A tryptophan, set in a helix among aliphatic, polar and charged neighbours, is the most distinctive residue of this site. The target is a hemerythrin-like domain-containing protein from Alphaproteobacteria, and the binder is an 82-residue miniprotein with three helices.

Target sequence: MIIRTLRAQHRVLLDRASELAGLAGRVRVQDDALEADHIIGGMNALLVRHLQIEDEWLYPTLMKASEENLRTFATDSFEEMGGVLGAWQAYRREWSAETIHAHPERFARATRGIVEALALRVEREEDHLYPAMDSLMATQTEPDRTSAVA

Starting binder: DLLEKIRKLKRATRRFLRENGKKANRGQFRYIMSEFQEFFEELFENEEPTDEEDEEFNELLRLVVRYMDLYRRRRRRRRRRR

The predicted pose of the binder on its target:
């Protein structure tokens, strides 16, 4: 259930990111920059909350799993991708409508970078980490062979 | 109402964390996970939570993570002792 919700959030976030990347490649006038700023602002609450849940719950849980291969994979993944929240926050602080309009080519490059980082993280999570978390949670709810005492 | 739900689950999670020496309790684990899942879905539907709701949610998240870790350790100890 939690993982299903996280997957649904990925669809919204990737759609918005694709829209932002497309716009970033064609910023020419102030209205373009204002539109980009609006998309960034509209993404922020969902993206920050989504990444916080993953950074505080998903990754730490997998990094403490009993299986060594899973612990290693989750740790390596978090070392590689755990900086996306900070990178997003820095990106948002740097890019206002004014700075986007003033530096459209730098904005386009920065936007491709953050969008690619997000897409890589989504792919790793959906292909590997989310299934691992689903499996881990399923074993935690199954009856123990010594019988659960409720 | 949302804030009250967060606080109620925080109190239950803290109570379960304080129960030293108890066996891994599947009923408590299922309760915490079910309530957190329902709450997480409700929070996702909010347009913008208050600063207080965000703060309380972040604390709840940390408590739930601690509970899951404790539950898993207790469950591993039981399996070794069968």
């Amino acid at each position: 259930m939690i993982i299903r919700t996280l997957r649904a959030q990925h669809r919204v976030l990737l759609d918005r990111a694709s829209e932002l990347a497309g716009l970033a490649g064609r910023v020419r006038v102030q209205d373009d920059a204002l539109e980009a700023d609006h998309i960034i602002g509209g993404m922020n609450a969902l993206l920050v909350r989504h990444l916080q849940i993953e950074d505080e719950w998903l990754y730490p849980t997998l990094m403490k799993a009993s299986e060594e291969n899973l612990r290693t994979f989750a740790t390596d993944s978090f070392e590689e991708m755990g900086g996306v929240l900070g990178a997003w926050q820095a990106y948002r602080r740097e890019w206002s409508a004014e700075t986007i309009h003033a530096h459209p080519e730098r904005f386009a490059r920065a936007t491709r970078g953050i969008v690619e980082a997000l897409a890589l993280r989504v792919e790793r999570e959906e292909d590997h980490l989310y299934p691992a978390m689903d499996s881990l949670m399923a074993t935690q709810t199954e009856p123990d062979r010594t019988s659960a005492v409720a | 109402d949302l804030l009250e739900k967060i606080r109620k689950l925080k109190r239950a999670t803290r109570r379960f964390l304080r129960e030293n020496g108890k066996k891994a309790n599947r009923g408590q684990f299922r309760y915490i996970m079910s309530e957190f899942q329902e709450f997480f879905e409700e929070l996702f539907e909010n347009e913008e939570p208050t600063d207080e709701e965000d703060e309380e949610f972040n604390e709840l998240l940390r408590l739930v993570v601690r509970y899951m870790d404790l539950y898993r350790r207790r469950r591993r100890r039981r399996r070794r002792r069968r």

Every structure and binding outcome here is a computer prediction, not a measurement. Each step makes its substitutions in the best design so far and is compared with that design.

How does L61Y, in the binder's third helix, look for binding? Poor; predicted binding deteriorates. Neither the starting design nor this variant settles into a reliable position on the target, so contacts cannot explain why the larger, aromatic side chain does worse.

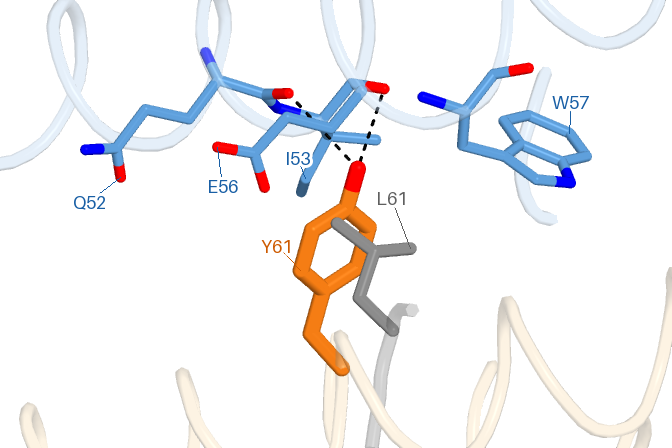
L61Y near target Gln52, Ile53, Glu56 and Trp57, with the old side chain gray, the new one orange and target residues blue. Only one of the repeated predictions is pictured each time, with dashes for its possible hydrogen bonds; the discussion ignores those that don't recur across predictions.

How does F40M+L61R+Y71W fare against the starting design? It is predicted to fare worse. The second helix loses an aromatic ring, while the third gains a charge and a larger ring. The binder's placement remains uncertain, and no single substitution can be blamed.

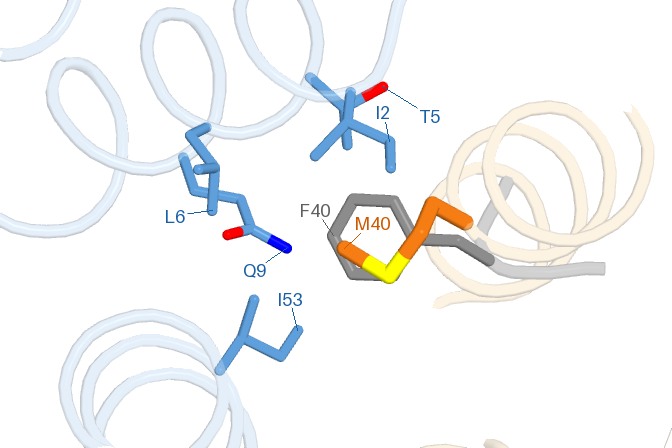
F40M with target Ile2, Thr5, Leu6, Gln9 and Ile53.

If the binder carried F36E+R72A+R78G, would it bind more strongly? No, it is expected to weaken instead. An acid replaces a ring in the second helix and two arginines leave the third, again with no dependable complex to interpret.

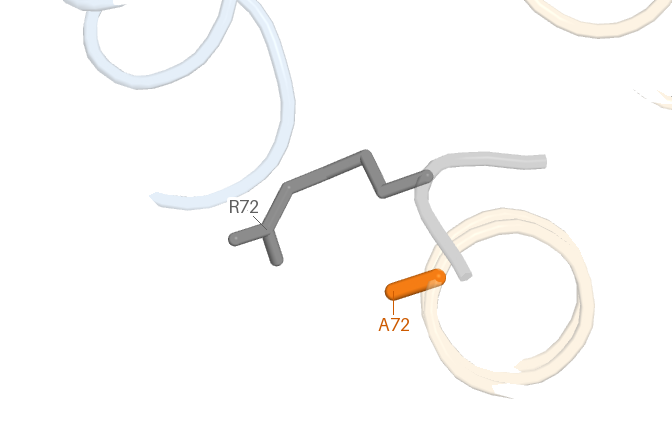
R72A, with the old binder laid onto the new pose and no target residue close enough to draw.

True or false: F40Q+F44Y+R76A would cost the binder some binding. True, the prediction is a loss. Two nonpolar positions in the second helix become more polar and the third helix loses a charge, but the pose is too uncertain to supply a reason.

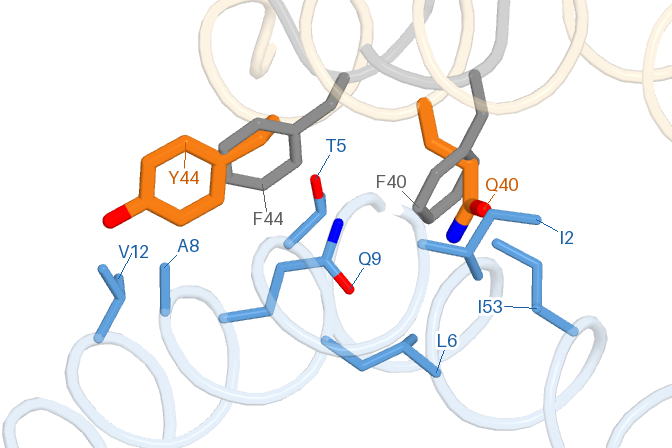
F44Y and F40Q near target Ile2, Thr5, Leu6, Gln9 and Ile53.

What is the outlook for R72E? Promising: modelled binding improves, and this becomes the best design so far. The binder now takes up a defined position, with its Glu72 just grazing target Gln140. So faint a contact explains little, though reversing a charge may ease crowding of positive charges in the arginine-rich third helix.

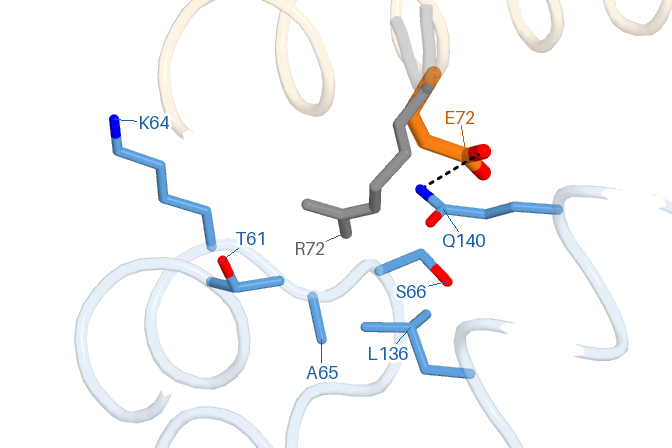
R72E near target Thr61, Lys64, Ser66 and Gln140.

How does R30K+F44Q+R82Q compare with the best design so far? It fares far worse in the prediction, and the defined pose disappears. Before the change, binder Arg30 hydrogen-bonds to the backbone of target Thr141, and the terminal Arg82 only brushes the target's tail. Binder Phe44 nestles among target Thr5, Gln9, Leu46, Arg49 and Ile53, so losing that ring is a plausible, though unisolated, cause.

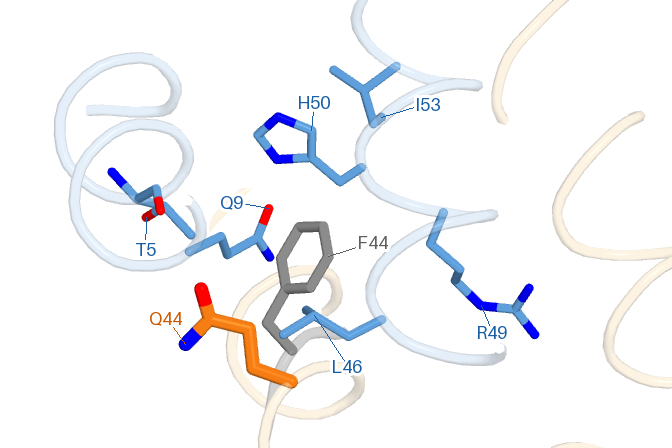
F44Q with target Thr5, Gln9, Leu46, Arg49, His50 and Ile53.

Would L43F strengthen binding? Yes, predicted binding gets much stronger, and the substitution is kept. Like the leucine, this second-helix phenylalanine lies against target Arg49, and its backbone now hydrogen-bonds to that residue too. A flat ring may suit arginine's long chain and planar tip. Farther off, binder Arg26 gains hydrogen bonds to the backbone of target Thr141 and Glu142.

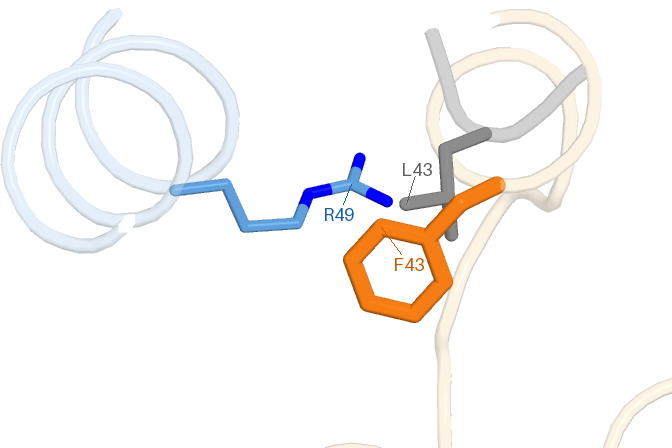
L43F beside target Arg49.

True or false: F44R+F57L+V64A would reduce binding. True, computed binding drops sharply, and the pose shifts. Binder Arg44 only skims target Ala45 and Leu46, where the ring had filled a broad patch. Binder Leu57 trades target Ile53 for Gln52, while Ala64 still meets target Trp57. New polar contacts from binder Glu48 do not compensate, suggesting that the nonpolar fit matters more.

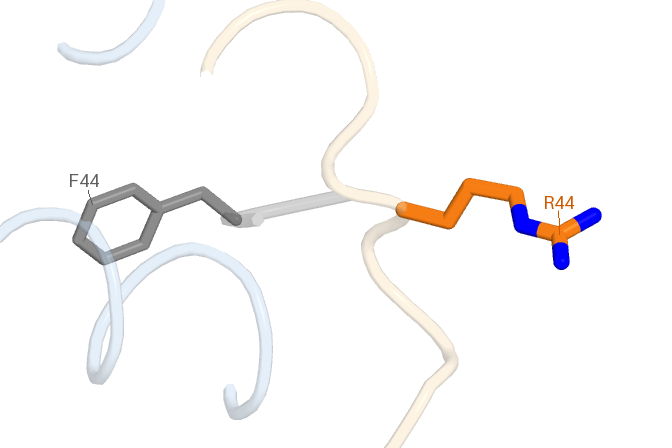
F44R, with the old binder laid onto the new pose and no target residue near enough to show.

How does F29Y look for binding? Poor; it is predicted to deteriorate. The second-helix ring still rests on target Gln140 and Thr141, and the tyrosine adds a hydrogen bond to Gln140. However, binder Arg26 loses its bond to target Glu142, and binder Leu61 leaves target Trp57. Here those losses may outweigh the gain.

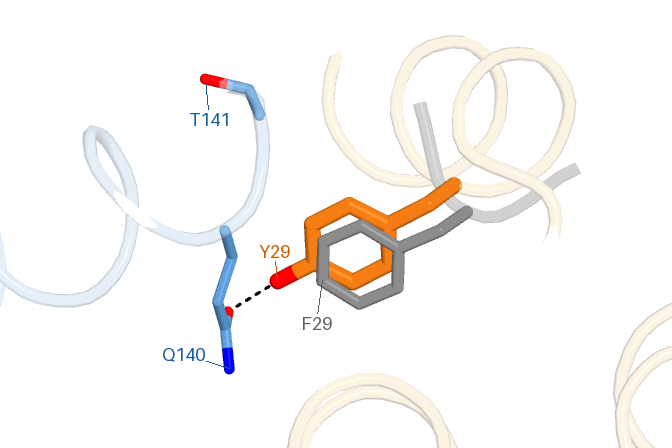
F29Y with target Gln140 and Thr141.

How does R79K+R82V fare against the target? About equally, by prediction, so it is not adopted. Binder Arg79 sits near the like charge of target Arg145, whereas the lysine has no lasting contact, and position 82 has none either way. Binder Arg76 gains a hydrogen bond to target Ser66 without evident benefit.

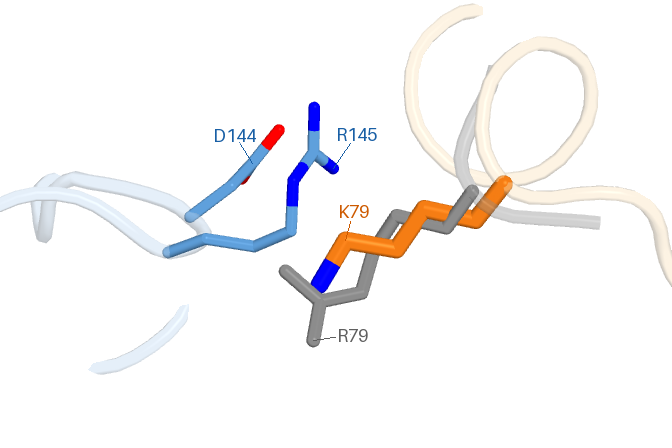
R79K near target Asp144 and Arg145.

If the binder carried F29L, would its binding get stronger? No, it is expected to weaken greatly. Leucine keeps contact with target Gln140 but loses Thr141, and binder Glu41 loses a hydrogen bond to the backbone of target Met1. A broad ring seems to cover the glutamine better than a branched chain does.

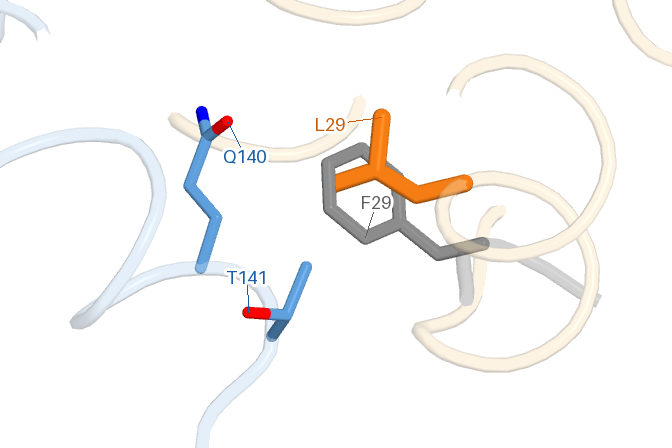
F29L beside target Gln140 and Thr141.

True or false: L61A+V65A would cost some binding. False; predicted binding rises, and both are carried forward. Binder Ala61 only grazes target Ile53, Glu56 and Trp57, which the leucine pressed against, and Ala65 keeps target Trp57 but gives up Pro60. Meanwhile binder Phe44 reaches target His50, binder Asn58 hydrogen-bonds to target Gln52, and binder Arg62 meets target Glu56. Smaller side chains may let the third helix settle closer.

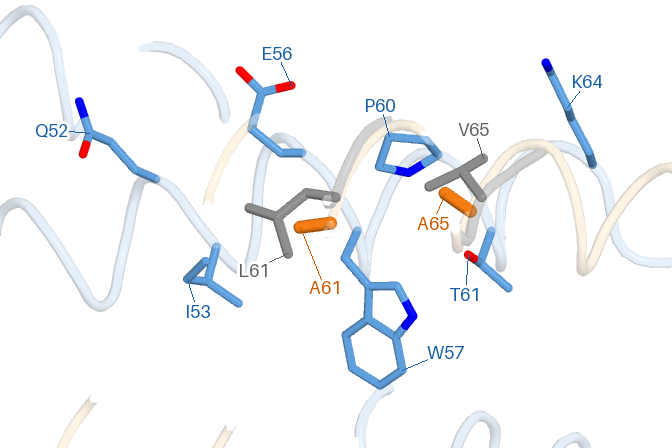
L61A and V65A facing target Ile53, Glu56, Trp57 and Pro60.

What are the prospects for A12E? Unremarkable, with modelled binding essentially unchanged, so it is left out. Neither residue at this first-helix position keeps in touch with the target.

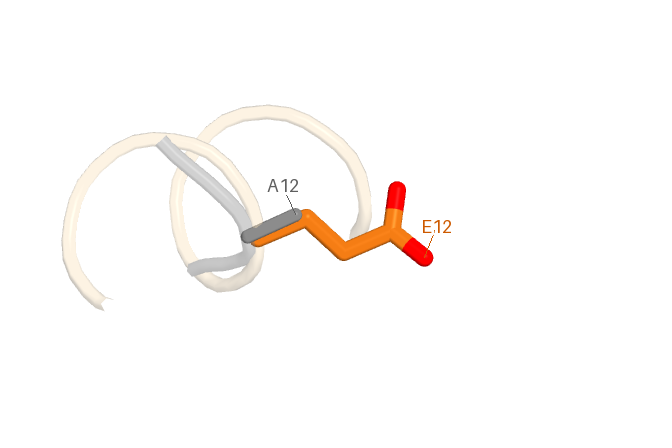
A12E, with no target residue close enough to draw.

How does Q37E+F40V+P49L compare with the best design so far? It is predicted to fare worse. Binder Glu37 adds a hydrogen bond to the backbone of target Met1, and the binder's loop residue 49 touches target Arg49 either way. But binder Phe40 spans target Ile2, Thr5, Leu6 and Ile53, whereas valine reaches only Ile2, probably leaving a nonpolar hollow underfilled. Binder Asp54 also loses its salt bridge to target Arg49.

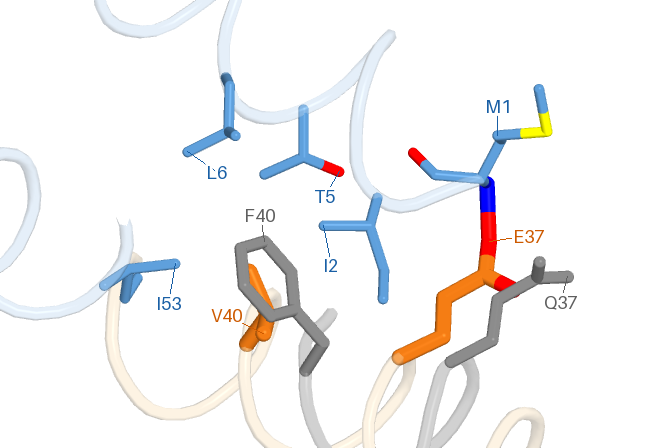
F40V and Q37E with target Met1, Ile2, Thr5, Leu6 and Ile53.

Would F44M+D69F+R78K tighten binding? No, computed binding weakens. Binder Met44 holds only target Arg49, losing the ring's contacts with Gln9, Leu46, His50 and Ile53. Binder Phe69 meets target Lys64 as the aspartate did, and binder Lys78 drops the arginine's salt bridge to target Asp144. Either loss could contribute.

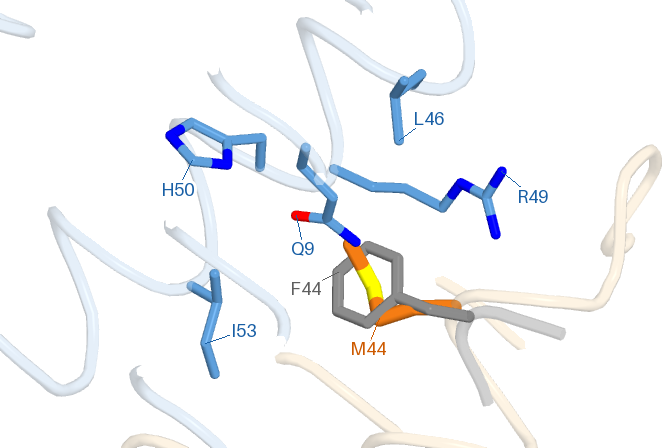
F44M with target Gln9, Leu46, Arg49, His50 and Ile53.

True or false: F40Y+V64T would give up some binding. True, a loss is predicted. Binder Tyr40 hydrogen-bonds to target Gln9 but leaves Ile2, and binder Phe44 slips off target Ile53. Binder Thr64 still meets target Trp57. Both substitutions bring a hydroxyl to largely nonpolar surfaces, which may cost more than the new hydrogen bonds return.

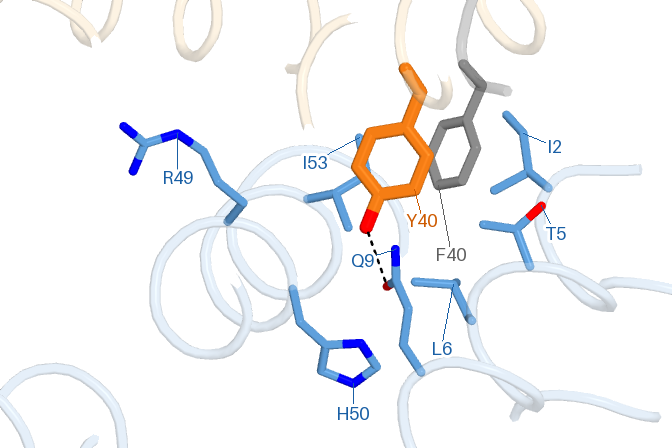
F40Y with target Ile2, Thr5, Leu6, Gln9 and Ile53.

How does F29Y+E52A+D54V look? Promising: predicted binding improves, and all three are kept. Binder Tyr29 hydrogen-bonds to and rests on target Gln140, while binder position 52 stays clear of the target. Binder Val54 exchanges the salt bridge to target Arg49 for light contact with Arg49 and Gln52, and binder Asn58 now also leans on Gln52. F29Y alone did worse in an earlier design, so the gain may come from its partners or its new setting.

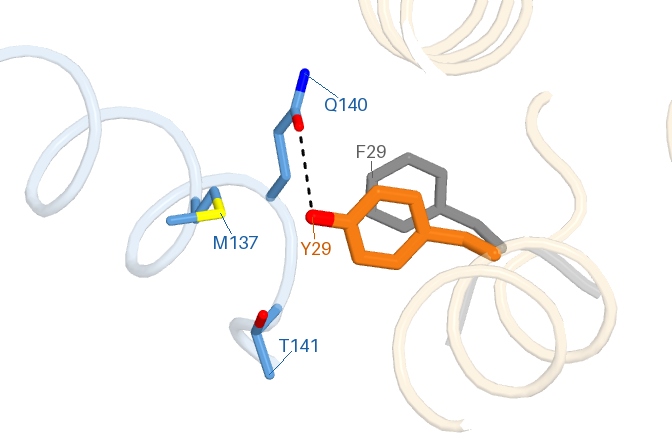
F29Y near target Met137, Gln140 and Thr141.

How does E41I+A61V fare? Far worse, according to the prediction. Binder position 41 is marginal either way, brushing target Thr5. Binder Val61 presses more fully on target Ile53, Glu56 and Trp57, yet binder Phe43 loses its bond to target Arg49, Phe44 leaves target His50, and Val64 leaves target Trp57. The extra bulk may prop the helices apart, although E41I could share the blame.

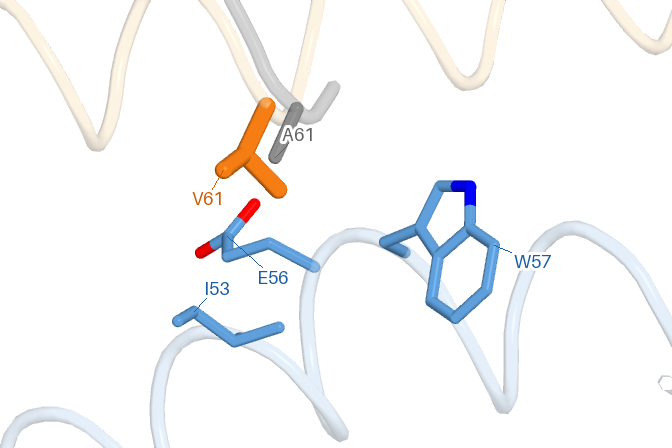
A61V facing target Ile53, Glu56 and Trp57.

With R26L+Q37E+D69Q, would binding get stronger? No, it is expected to stay about the same, and the variant is not adopted. Binder Leu26 loses the arginine's hydrogen bond to target Thr141 and its contact with Pro143. Binder Glu37 keeps target Met1 and Ile2, and binder Gln69 keeps target Lys64. These contacts appear to tolerate change.

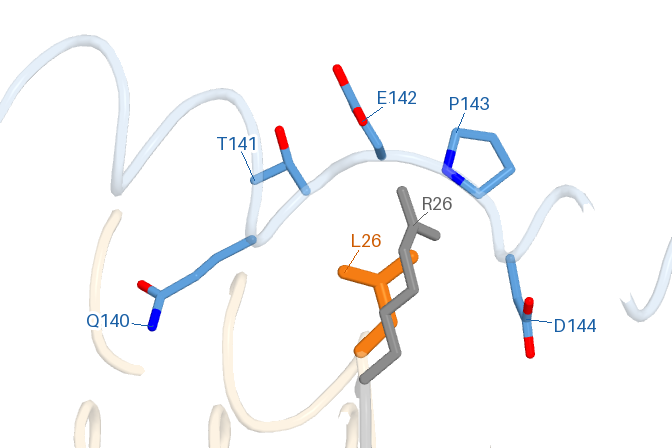
R26L near target Gln140, Thr141, Glu142 and Pro143.

The best design overall carries F29Y+L43F+E52A+D54V+L61A+V65A+R72E. It has a confidently modelled interface and is predicted to bind far better than the starting design.

Final binder: DLLEKIRKLKRATRRFLRENGKKANRGQYRYIMSEFQEFFEEFFENEEPTDAEVEEFNELARLVARYMDLYERRRRRRRRRR

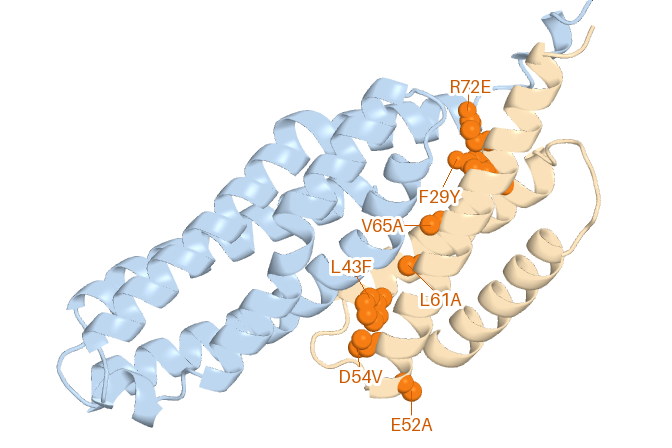
The final complex, with the target pale blue, the binder pale orange and side chains that differ from the start as orange spheres.

The predictions favor a binder whose second helix lays phenylalanines across the target: Phe36 on target Ile2 and Trp57, Phe40 on Ile2, Thr5, Leu6 and Ile53, Phe43 on Arg49, and Phe44 among Gln9, Leu46, Arg49, His50 and Ile53. On the third helix, they favor alanines at binder positions 61 and 65, with nonpolar Val64 and Met68 also against target Trp57.

Around this core, the favored design has an aromatic ring at binder position 29 and glutamate at 72, both meeting target Gln140. Binder Asn58, Arg62 and Arg78 pair with target Gln52, Glu56 and Asp144, while binder positions 12, 79 and 82 seem to matter little.

The predictions argue against replacing binder Phe40 or Phe44 with smaller or more polar residues, against leucine at 29, and against bulk at 61, though most of that evidence comes from combined substitutions. They also discourage adding a hydrogen bond at the expense of the surrounding fit.